# Editing a nanobody against a FeoA-like protein

The target is ferrous iron transporter FeoA-like domain-containing protein.

Target sequence: MTLGLHTLLDIPLNISAVVARIRLSGEYHQRLLELGIRVGGEIRVIQREVNQPLMLVAGDGRIAINWDMGKQVWVAPQVTQG

Starting nanobody, numbered sequentially along the chain: QLQLVESGGGLVQAGGSLRLSCTASGSLDVMGWFRQGPGKEREFVASIIEVVGLTYYADSVKGRFTISRDNAKNTLYLQMNSLKSEDTAVYYCAAITVDPYGRLRTHWGKGTRVTVSS

Backbone model:
Amino acid sequence: MTLGLHTLLDIPLNISAVVARIRLSGEYHQRLLELGIRVGGEIRVIQREVNQPLMLVAGDGRIAINWDMGKQVWVAPQVTQG
Amino acid sequence: QLQLVESGGGLVQAGGSLRLSCTASGSLDVMGWFRQGPGKEREFVASIIEVVGLTYYADSVKGRFTISRDNAKNTLYLQMNSLKSEDTAVYYCAAITVDPYGRLRTHWGKGTRVTVSS
Repeated sequence: MTLGLHTLLDIPLNISAVVARIRLSGEYHQRLLELGIRVGGEIRVIQREVNQPLMLVAGDGRIAINWDMGKQVWVAPQVTQG
Repeated sequence: QLQLVESGGGLVQAGGSLRLSCTASGSLDVMGWFRQGPGKEREFVASIIEVVGLTYYADSVKGRFTISRDNAKNTLYLQMNSLKSEDTAVYYCAAITVDPYGRLRTHWGKGTRVTVSS
């Protein structure tokens, strides 16, 4: 049990989640903000294969981010799992 | 090194209330409570992700227990109301940290005993 916390690399596909923390700094953090990924924002992983770009829905847009960035984005499911 | 110190356990009559506290030695984003009853496996009770305002509860405690956090004191609380004999357990504070490689690590306190008498 992870207390409800996941990264984009291990959250189940197609589960609505909220971004809880971004552990990137500087220009990488700014790139995520520009793509619509922000703490408190809704996010969903729609396609994920090891070492390939992650396909996400953030807000109304579909976006892709590098695999390695996915482990630095913490998310929590919005559906009760308890 | 992260340290978690629980307090507030004790003996209480069924129907009564207790508030558990857990003080962390450092700042944490995710904290929660587990418990282990006699002869049982450790089970999830509740967790809180304060920065986004999300709380999670086991079905067995929903409506009776409330998790909260005082960020200024780095202290996690569990308000336990309408206690039942099945709530008797050692309650453990838990926290999650994430290393630079994205690995999740769970840290445990020593636990505080709650005994509910009928």

Every structure and outcome here comes from comparing computed predictions, and none is measured.

## Step 1: Arg105Glu

Our calculations indicate that Arg105Glu is neutral toward complex formation. The starting nanobody cannot be placed on the target with confidence, so Arg105 has no contacts to compare, and the new glutamate finds no consistent partner. Reversing this charge brings no evident benefit, and the starting design remains the parent sequence, the best so far and the base for the next edit.

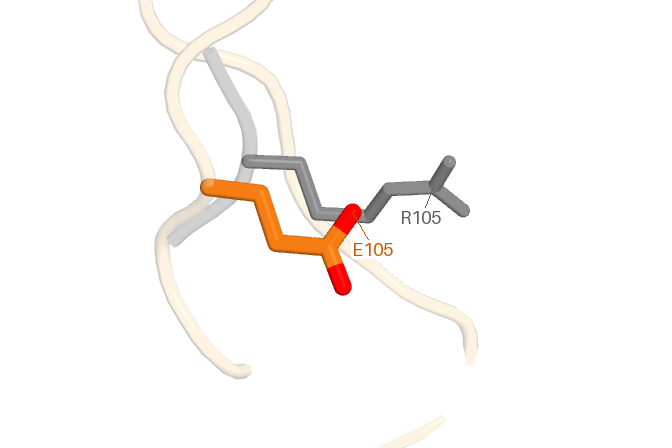
Arg105Glu, with the old side chain gray and the new one orange; target residues are blue in these close-ups, but none is near enough to appear here. The close-ups each come from a single predicted structure, whose polar contacts are dashed; the text counts only contacts that most of the models share.

## Step 2: Val98Ile

As for Val98Ile, the nanobody is predicted to bind better. Where the valine version has no reliable pose, Ile98 rests against the target's Leu5, Arg21, Arg23 and Trp74. Leucine, tryptophan and the carbon stems of arginines all offer nonpolar surface, which isoleucine's extra carbon may help it reach. Ile98 joins the parent sequence.

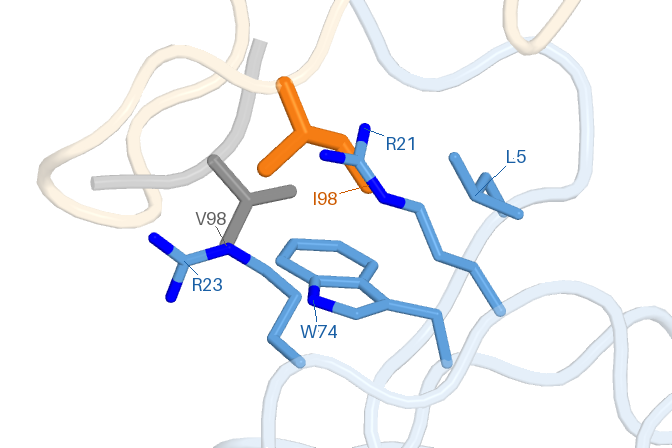
Val98Ile with target Leu5, Arg21, Arg23 and Trp74.

## Step 3: Ser47Arg

Given Ser47Arg, the model expects diminished binding. Ser47 only grazes target Leu3, whereas arginine packs against it and hydrogen bonds to the backbone of target Pro77. Binder Val51 and Lys62 also reach target Val39 and Gln81, respectively. However, binder Tyr56 loses its own bond to Pro77, and binder Leu54 leaves target Ala76. The long arginine seems to displace better interactions than it supplies, so Ser47 stays.

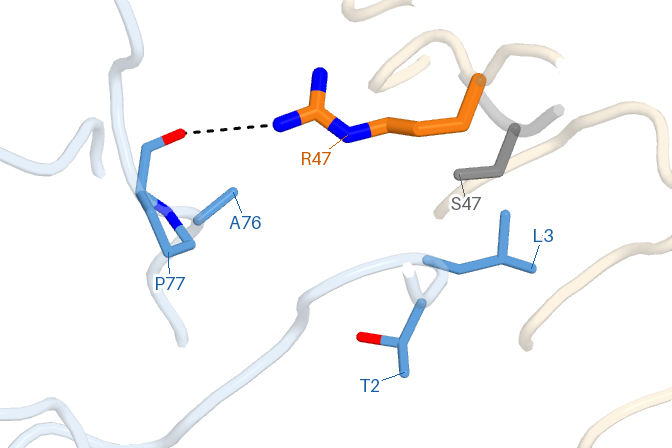
Ser47Arg with target Thr2, Leu3, Ala76 and Pro77.

## Step 4: Leu104Ile

Leu104Ile likely disfavors complex formation. Leucine touches target Thr2 and Trp74, while isoleucine keeps only Trp74. Binder Val52 picks up target Ala20, but binder Ile49 and Leu54 lose target Ala76, and binder Ile98 loses target Arg21. Moving the side chain's branch closer to the backbone may shift how the whole nanobody sits. Leu104 is retained.

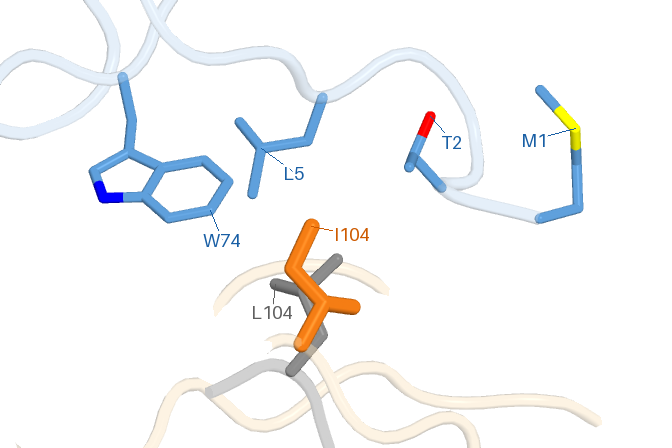
Leu104Ile beside target Met1, Thr2, Leu5 and Trp74.

## Step 5: Val30Ser + Thr55Asn

With Val30Ser + Thr55Asn in place, predicted binding stays level. Val30 packs against target Leu3 and Leu5; serine keeps Leu5 and hydrogen bonds to the Leu3 backbone instead. Asn55 gives up threonine's faint touch on target Gln81.

Elsewhere, binder Ile49 trades target Ala76 for Gly4 and Leu5, binder Val52 gains target Ala20, and binder Ile98 loses target Leu5. The exchanges appear to cancel, and neither edit is kept.

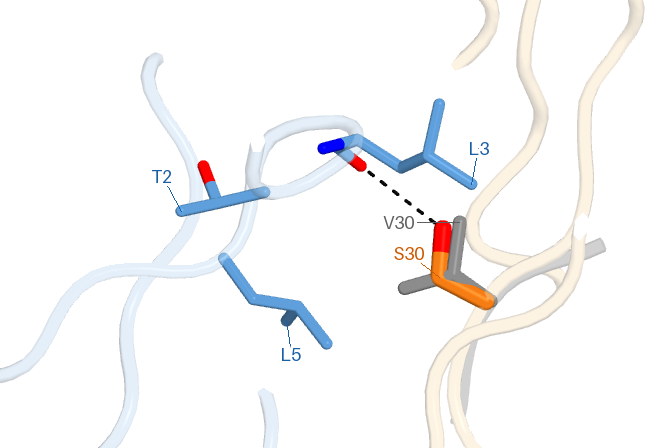
Val30Ser with target Thr2, Leu3 and Leu5.

## Step 6: Gly102Ser

The predicted change in binding for Gly102Ser is negligible. Glycine skims target Arg23 and Trp74, while serine hydrogen bonds to target Gln72 and Trp74. Polar groups must give up bonds to water to pair with each other, which may explain why new hydrogen bonds earn so little. The parent sequence is unchanged.

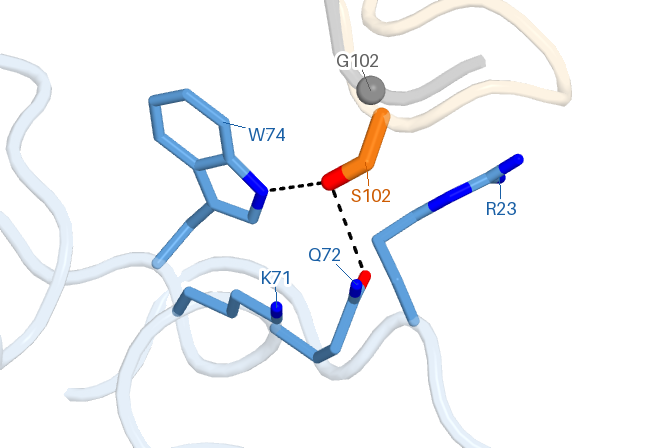
Gly102Ser among target Arg23, Lys71, Gln72 and Trp74.

## Step 7: Asp29Gln + Ile49Leu + Leu54Tyr + Pro100Glu

Our calculations indicate that Asp29Gln + Ile49Leu + Leu54Tyr + Pro100Glu strongly disfavors complex formation. In the parent sequence, Asp29 forms a salt bridge with target Arg21, Ile49 touches target Ala76, Leu54 covers target Val18 and Ala76, and the Pro100 backbone hydrogen bonds to target Arg23.

After the edits, the model no longer settles on a pose. Changing charge and shape at so many contact points may be too disruptive, but no single edit can be blamed. All are discarded.

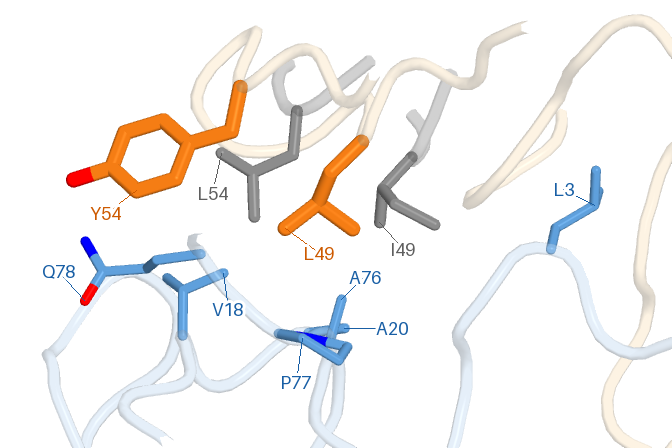
Leu54Tyr and Ile49Leu with target Leu3, Val18, Ala20, Ala76, Pro77 and Gln78.

## Step 8: Val30Ala + Arg103Glu

As for Val30Ala + Arg103Glu, the nanobody ends up binding better in the prediction. Alanine preserves valine's packing on target Leu3 and Leu5, and neither residue at binder position 103 holds a lasting contact. Binder Ile49 gains target Gly4 and Leu5, while binder Ile98 lets go of Leu5.

A smaller residue at position 30 may let the target's N-terminal loop settle closer, though a longer-range effect of the charge reversal is also possible. Both edits are carried forward.

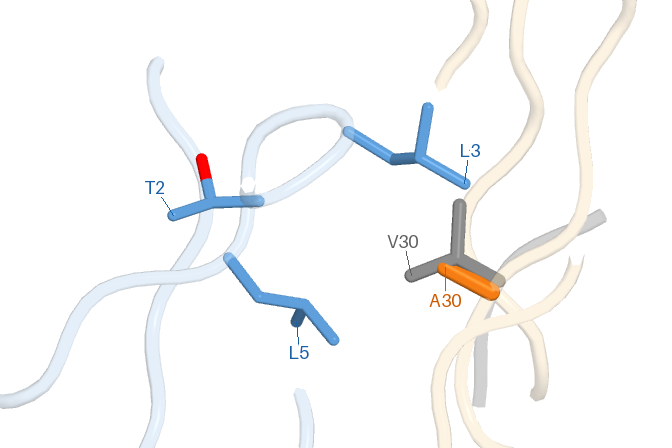
Val30Ala against target Thr2, Leu3 and Leu5.

## Step 9: Ile96Val

Given Ile96Val, the model expects improved binding. Isoleucine lies against target Met1, Thr2 and Leu3, and valine keeps just Thr2 and Leu3. Binder Tyr56 also loses target Val79, and binder Asp99 loses a backbone hydrogen bond to target Arg23. These losses do not explain the improvement, although relief of crowding is conceivable. Val96 enters the parent sequence.

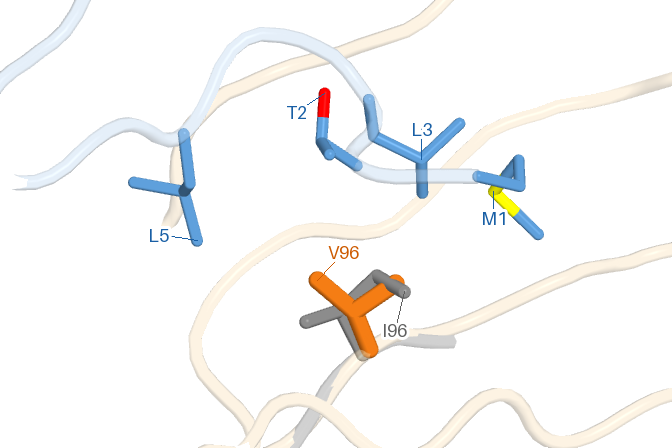
Ile96Val with target Met1, Thr2, Leu3 and Leu5.

## Step 10: Ile98Tyr

Ile98Tyr likely works against complex formation. Ile98 sits on target Arg21 and Trp74. Tyrosine keeps Trp74 but extends to target Leu5, His6, Thr7 and Asp10, hydrogen bonding to Asp10 and the Leu5 backbone.

Binder Asp29, Phe44 and Val51 gain packing, but binder Ala30 loses target Leu3, binder Pro100 its bond to target Arg23, and binder Leu104 its hold on target Trp74. The large ring appears to force a different and less favorable pose. Ile98 stays.

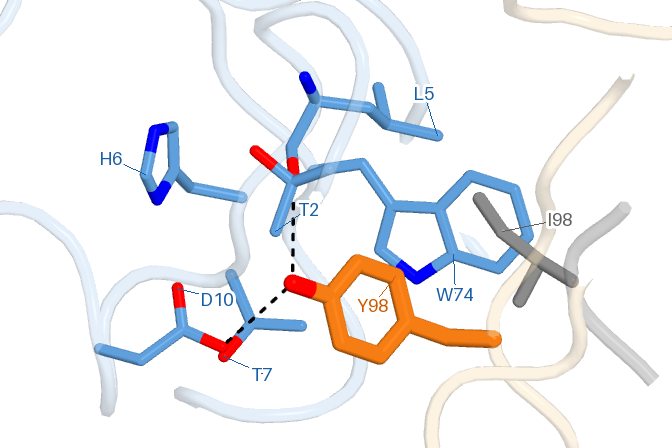
Ile98Tyr, with the old binder laid onto the new pose, beside target Thr2, Leu5, His6, Thr7, Asp10 and Trp74.

## Step 11: Thr106Asp

With Thr106Asp in place, predicted binding rises. Both side chains lean on target Met1. Binder Ala94 now touches Met1 too, while binder Val96 loses target Thr2. The methionine may be better seated, or the acid may suit the positive amino terminus of the target chain, though no salt bridge appears. Asp106 is adopted.

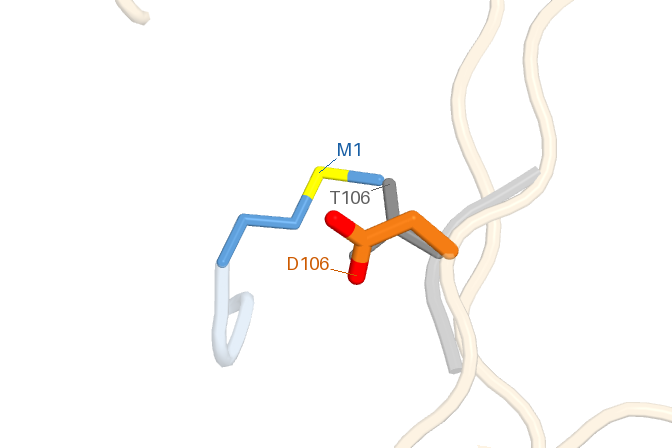
Thr106Asp next to target Met1.

## Step 12: Leu54Ile

For Leu54Ile, the computed binding hardly changes. Leucine spans target Val18 and Ala76, whereas isoleucine reaches only Val18. This hydrophobic patch on the target's strands seems to accept either shape, perhaps because binder Ile49 still covers Ala76. The parent sequence keeps Leu54.

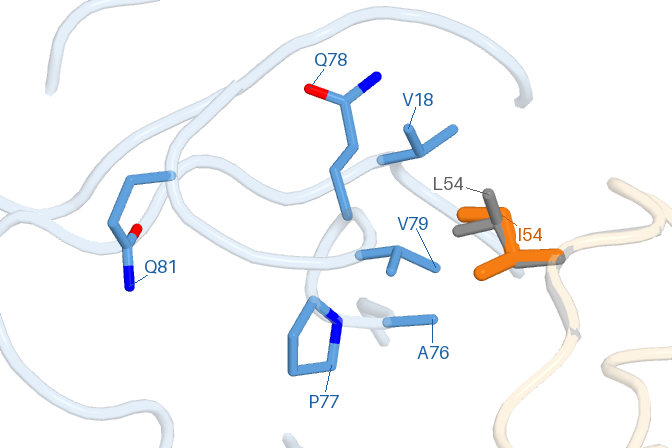
Leu54Ile with target Val18, Ala76, Pro77, Gln78, Val79 and Gln81.

## Step 13: Ile49Val + Leu54Ile + Gly102Asn + Glu103Arg

Our calculations indicate that Ile49Val + Leu54Ile + Gly102Asn + Glu103Arg is neutral toward complex formation. Val49 retains isoleucine's contacts with target Gly4, Leu5 and Ala76, and Ile54 again keeps only target Val18. Asn102 turns glycine's light touch on target Arg23 and Trp74 into packing and hydrogen bonds, and also bonds to the backbone of target Lys71.

Binder position 103 still has no stable partner. Gains and costs could be masking each other, and none of the edits is kept at this step.

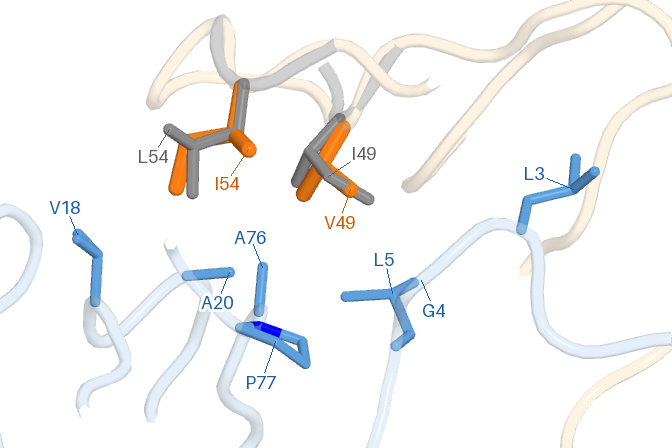
Ile49Val and Leu54Ile with target Leu3, Gly4, Leu5, Val18, Ala20, Ala76 and Pro77.

## Step 14: Pro100Glu

As for Pro100Glu, the nanobody is expected to bind about as well as before. Both residues hydrogen bond to target Arg23 through their own backbone, which probably makes the side chain less important. It also suggests that this edit alone does not account for step 7, although the parent sequence has changed since. Pro100 remains.

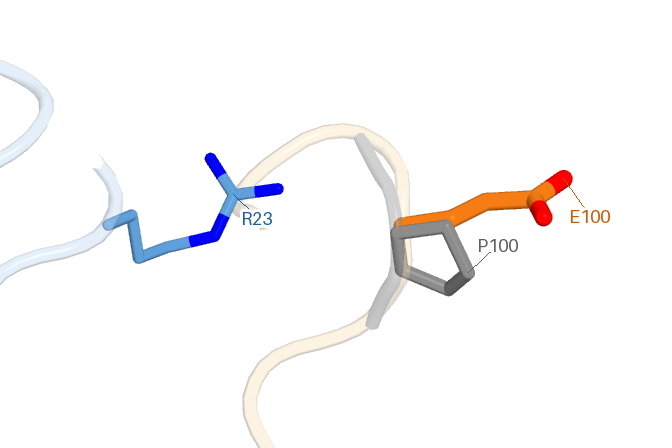
Pro100Glu beside target Arg23.

## Step 15: Tyr56Val

Given Tyr56Val, the model expects weaker binding. Tyrosine lies against target Pro77 and hydrogen bonds to its backbone, while valine makes no dependable contact. Binder Ser47 also loses its bond to the target Leu3 backbone, and binder Ile49 and Val52 lose target Gly4 and Ala20, respectively. Aromatic rings pack well on proline, and this one probably steadies its neighbors in a way that short valine cannot. Tyr56 is retained.

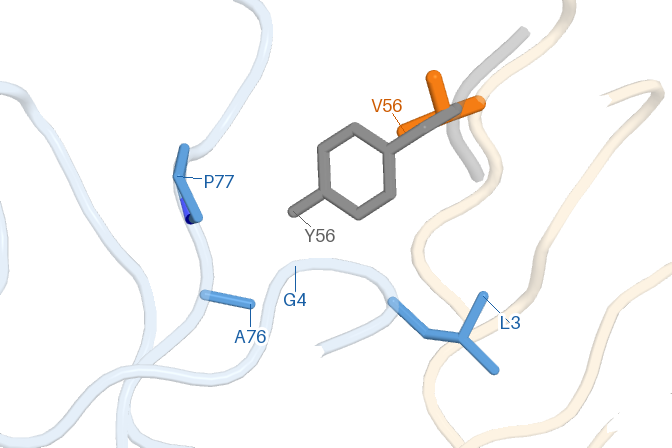
Tyr56Val with target Leu3, Gly4, Ala76 and Pro77.

## Step 16: Ile49Val + Val51Ala + Asp99Thr + Gly102Ser

Ile49Val + Val51Ala + Asp99Thr + Gly102Ser likely favors complex formation. Val49 keeps target Gly4, Leu5 and Ala76. Ala51 packs against target Ala20, where valine only brushes Ala20 and Val39. Thr99 replaces aspartate's glancing contact with target Arg23 by a backbone hydrogen bond. Unlike glycine, Ser102 rests on target Lys71 and bonds to its backbone, as well as to target Gln72 and Trp74.

Gly102Ser is neutral alone in step 6, and Ile49Val belongs to a neutral set in step 13. That hints at positions 51 and 99, or at a combined effect, without isolating a cause. All four edits are carried forward.

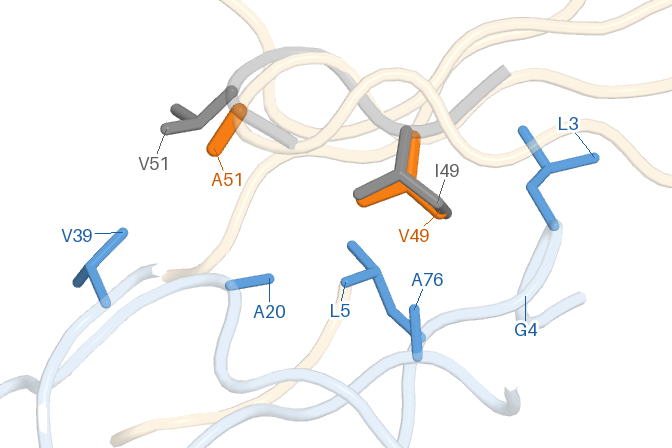
Ile49Val and Val51Ala with target Leu3, Gly4, Leu5, Ala20, Val39 and Ala76.

## Step 17: Ala51Asp + Leu104Tyr

With Ala51Asp + Leu104Tyr in place, predicted binding falls. Asp51 exchanges packing on target Ala20 for a salt bridge with target Arg21. Tyr104 keeps target Trp74 but touches Met1 instead of Thr2. Binder Asp29, Ile98 and Ser102 gain interactions with target Arg23, while binder Val96 and Ser102 lose packing on target Met1 and Lys71, respectively.

A charge beside a nonpolar patch could be costly, and so could a bulky ring against the target's N-terminus. This step cannot separate them, and both edits are dropped.

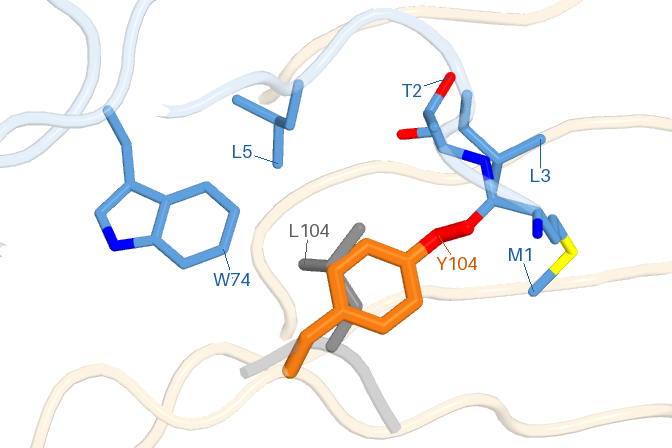
Leu104Tyr with target Met1, Thr2, Leu3, Leu5 and Trp74.

## Step 18: Tyr101His

The expected change in binding for Tyr101His is close to none. Either ring makes only passing contact with target Lys71, so this side chain probably contributes little to the interface. The parent sequence keeps Tyr101.

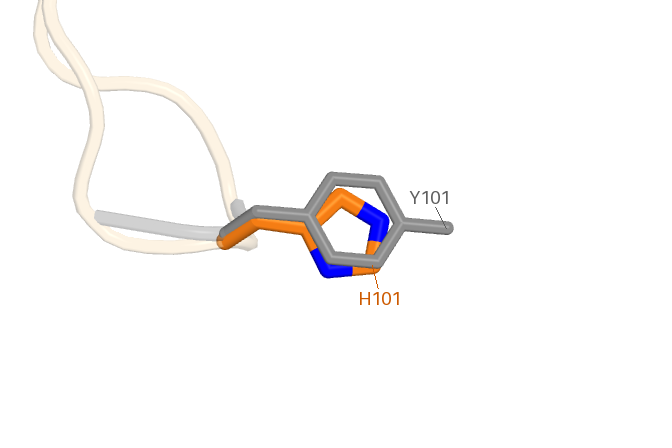
Tyr101His, with no target residue near enough to be drawn.

## Step 19: Asp29Asn

Our calculations indicate that Asp29Asn leaves complex formation about the same. Aspartate's salt bridge with target Arg21 gives way to faint contacts with target Leu5 and Arg21, and binder Thr99 loses its backbone bond to target Arg23. These polar links may be worth little once competition from water is considered. Asp29 stays.

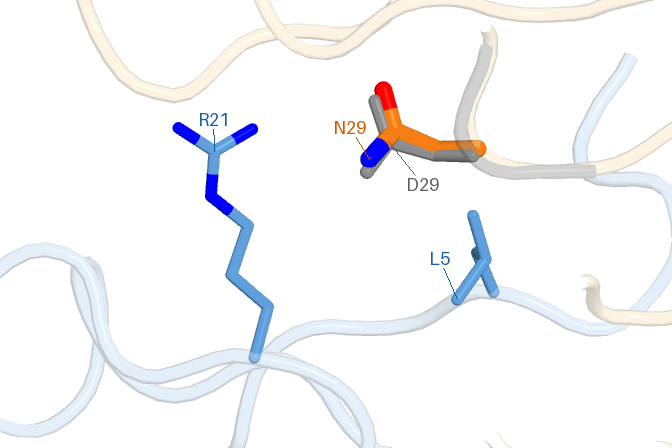
Asp29Asn with target Leu5 and Arg21.

## The resulting design

The best design comes from step 16 and is predicted to bind far better than the start, with a confidently modelled interface. It carries Val30Ala + Ile49Val + Val51Ala + Ile96Val + Val98Ile + Asp99Thr + Gly102Ser + Arg103Glu + Thr106Asp.

Final sequence: QLQLVESGGGLVQAGGSLRLSCTASGSLDAMGWFRQGPGKEREFVASIVEAVGLTYYADSVKGRFTISRDNAKNTLYLQMNSLKSEDTAVYYCAAVTITPYSELRDHWGKGTRVTVSS

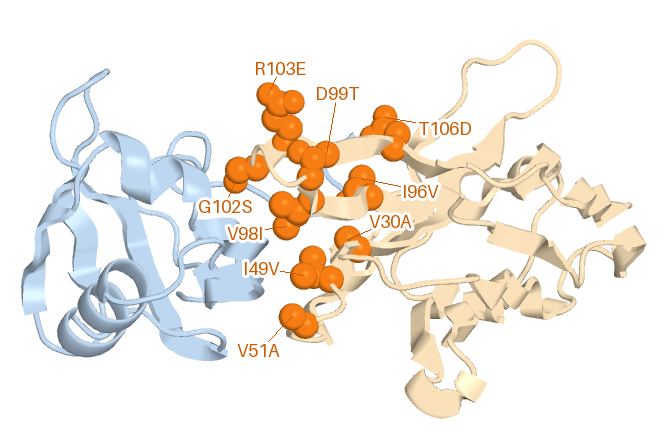
The final complex, with the target pale blue, the binder pale orange and the side chains that differ from the start as orange spheres.

## What this target wants from a binder

The predictions favor a close, mostly nonpolar fit around the target's N-terminal loop, Met1 to Leu5. Binder Ala30, Phe34, Val49, Ala94, Val96 and Trp108 supply that surface, and Ser47 bonds to the loop's backbone. Valine is preferred to isoleucine at binder position 96, and aspartate to threonine at 106, beside target Met1.

On the target's strands, they favor aliphatic side chains of modest size. Binder Ile98 lies across target Arg21, Arg23 and Trp74, with binder Leu104 sharing the tryptophan. Binder Val49, Ala51, Val52 and Leu54 cover the patch formed by target Val18, Ala20 and Ala76. Next to it, binder Tyr56 offers target Pro77 both a ring and a hydrogen bond.

Binder positions 29, 100, 101 and 102 look more forgiving, since single edits there leave predicted binding level. The changes to avoid are added bulk, as in Ser47Arg and Ile98Tyr, altered branching at position 104, the pairing of Asp51 with Tyr104, and loss of the ring at 56. Extra hydrogen bonds or salt bridges do not reliably help, and the predictions favor designs that keep the surrounding packing in place.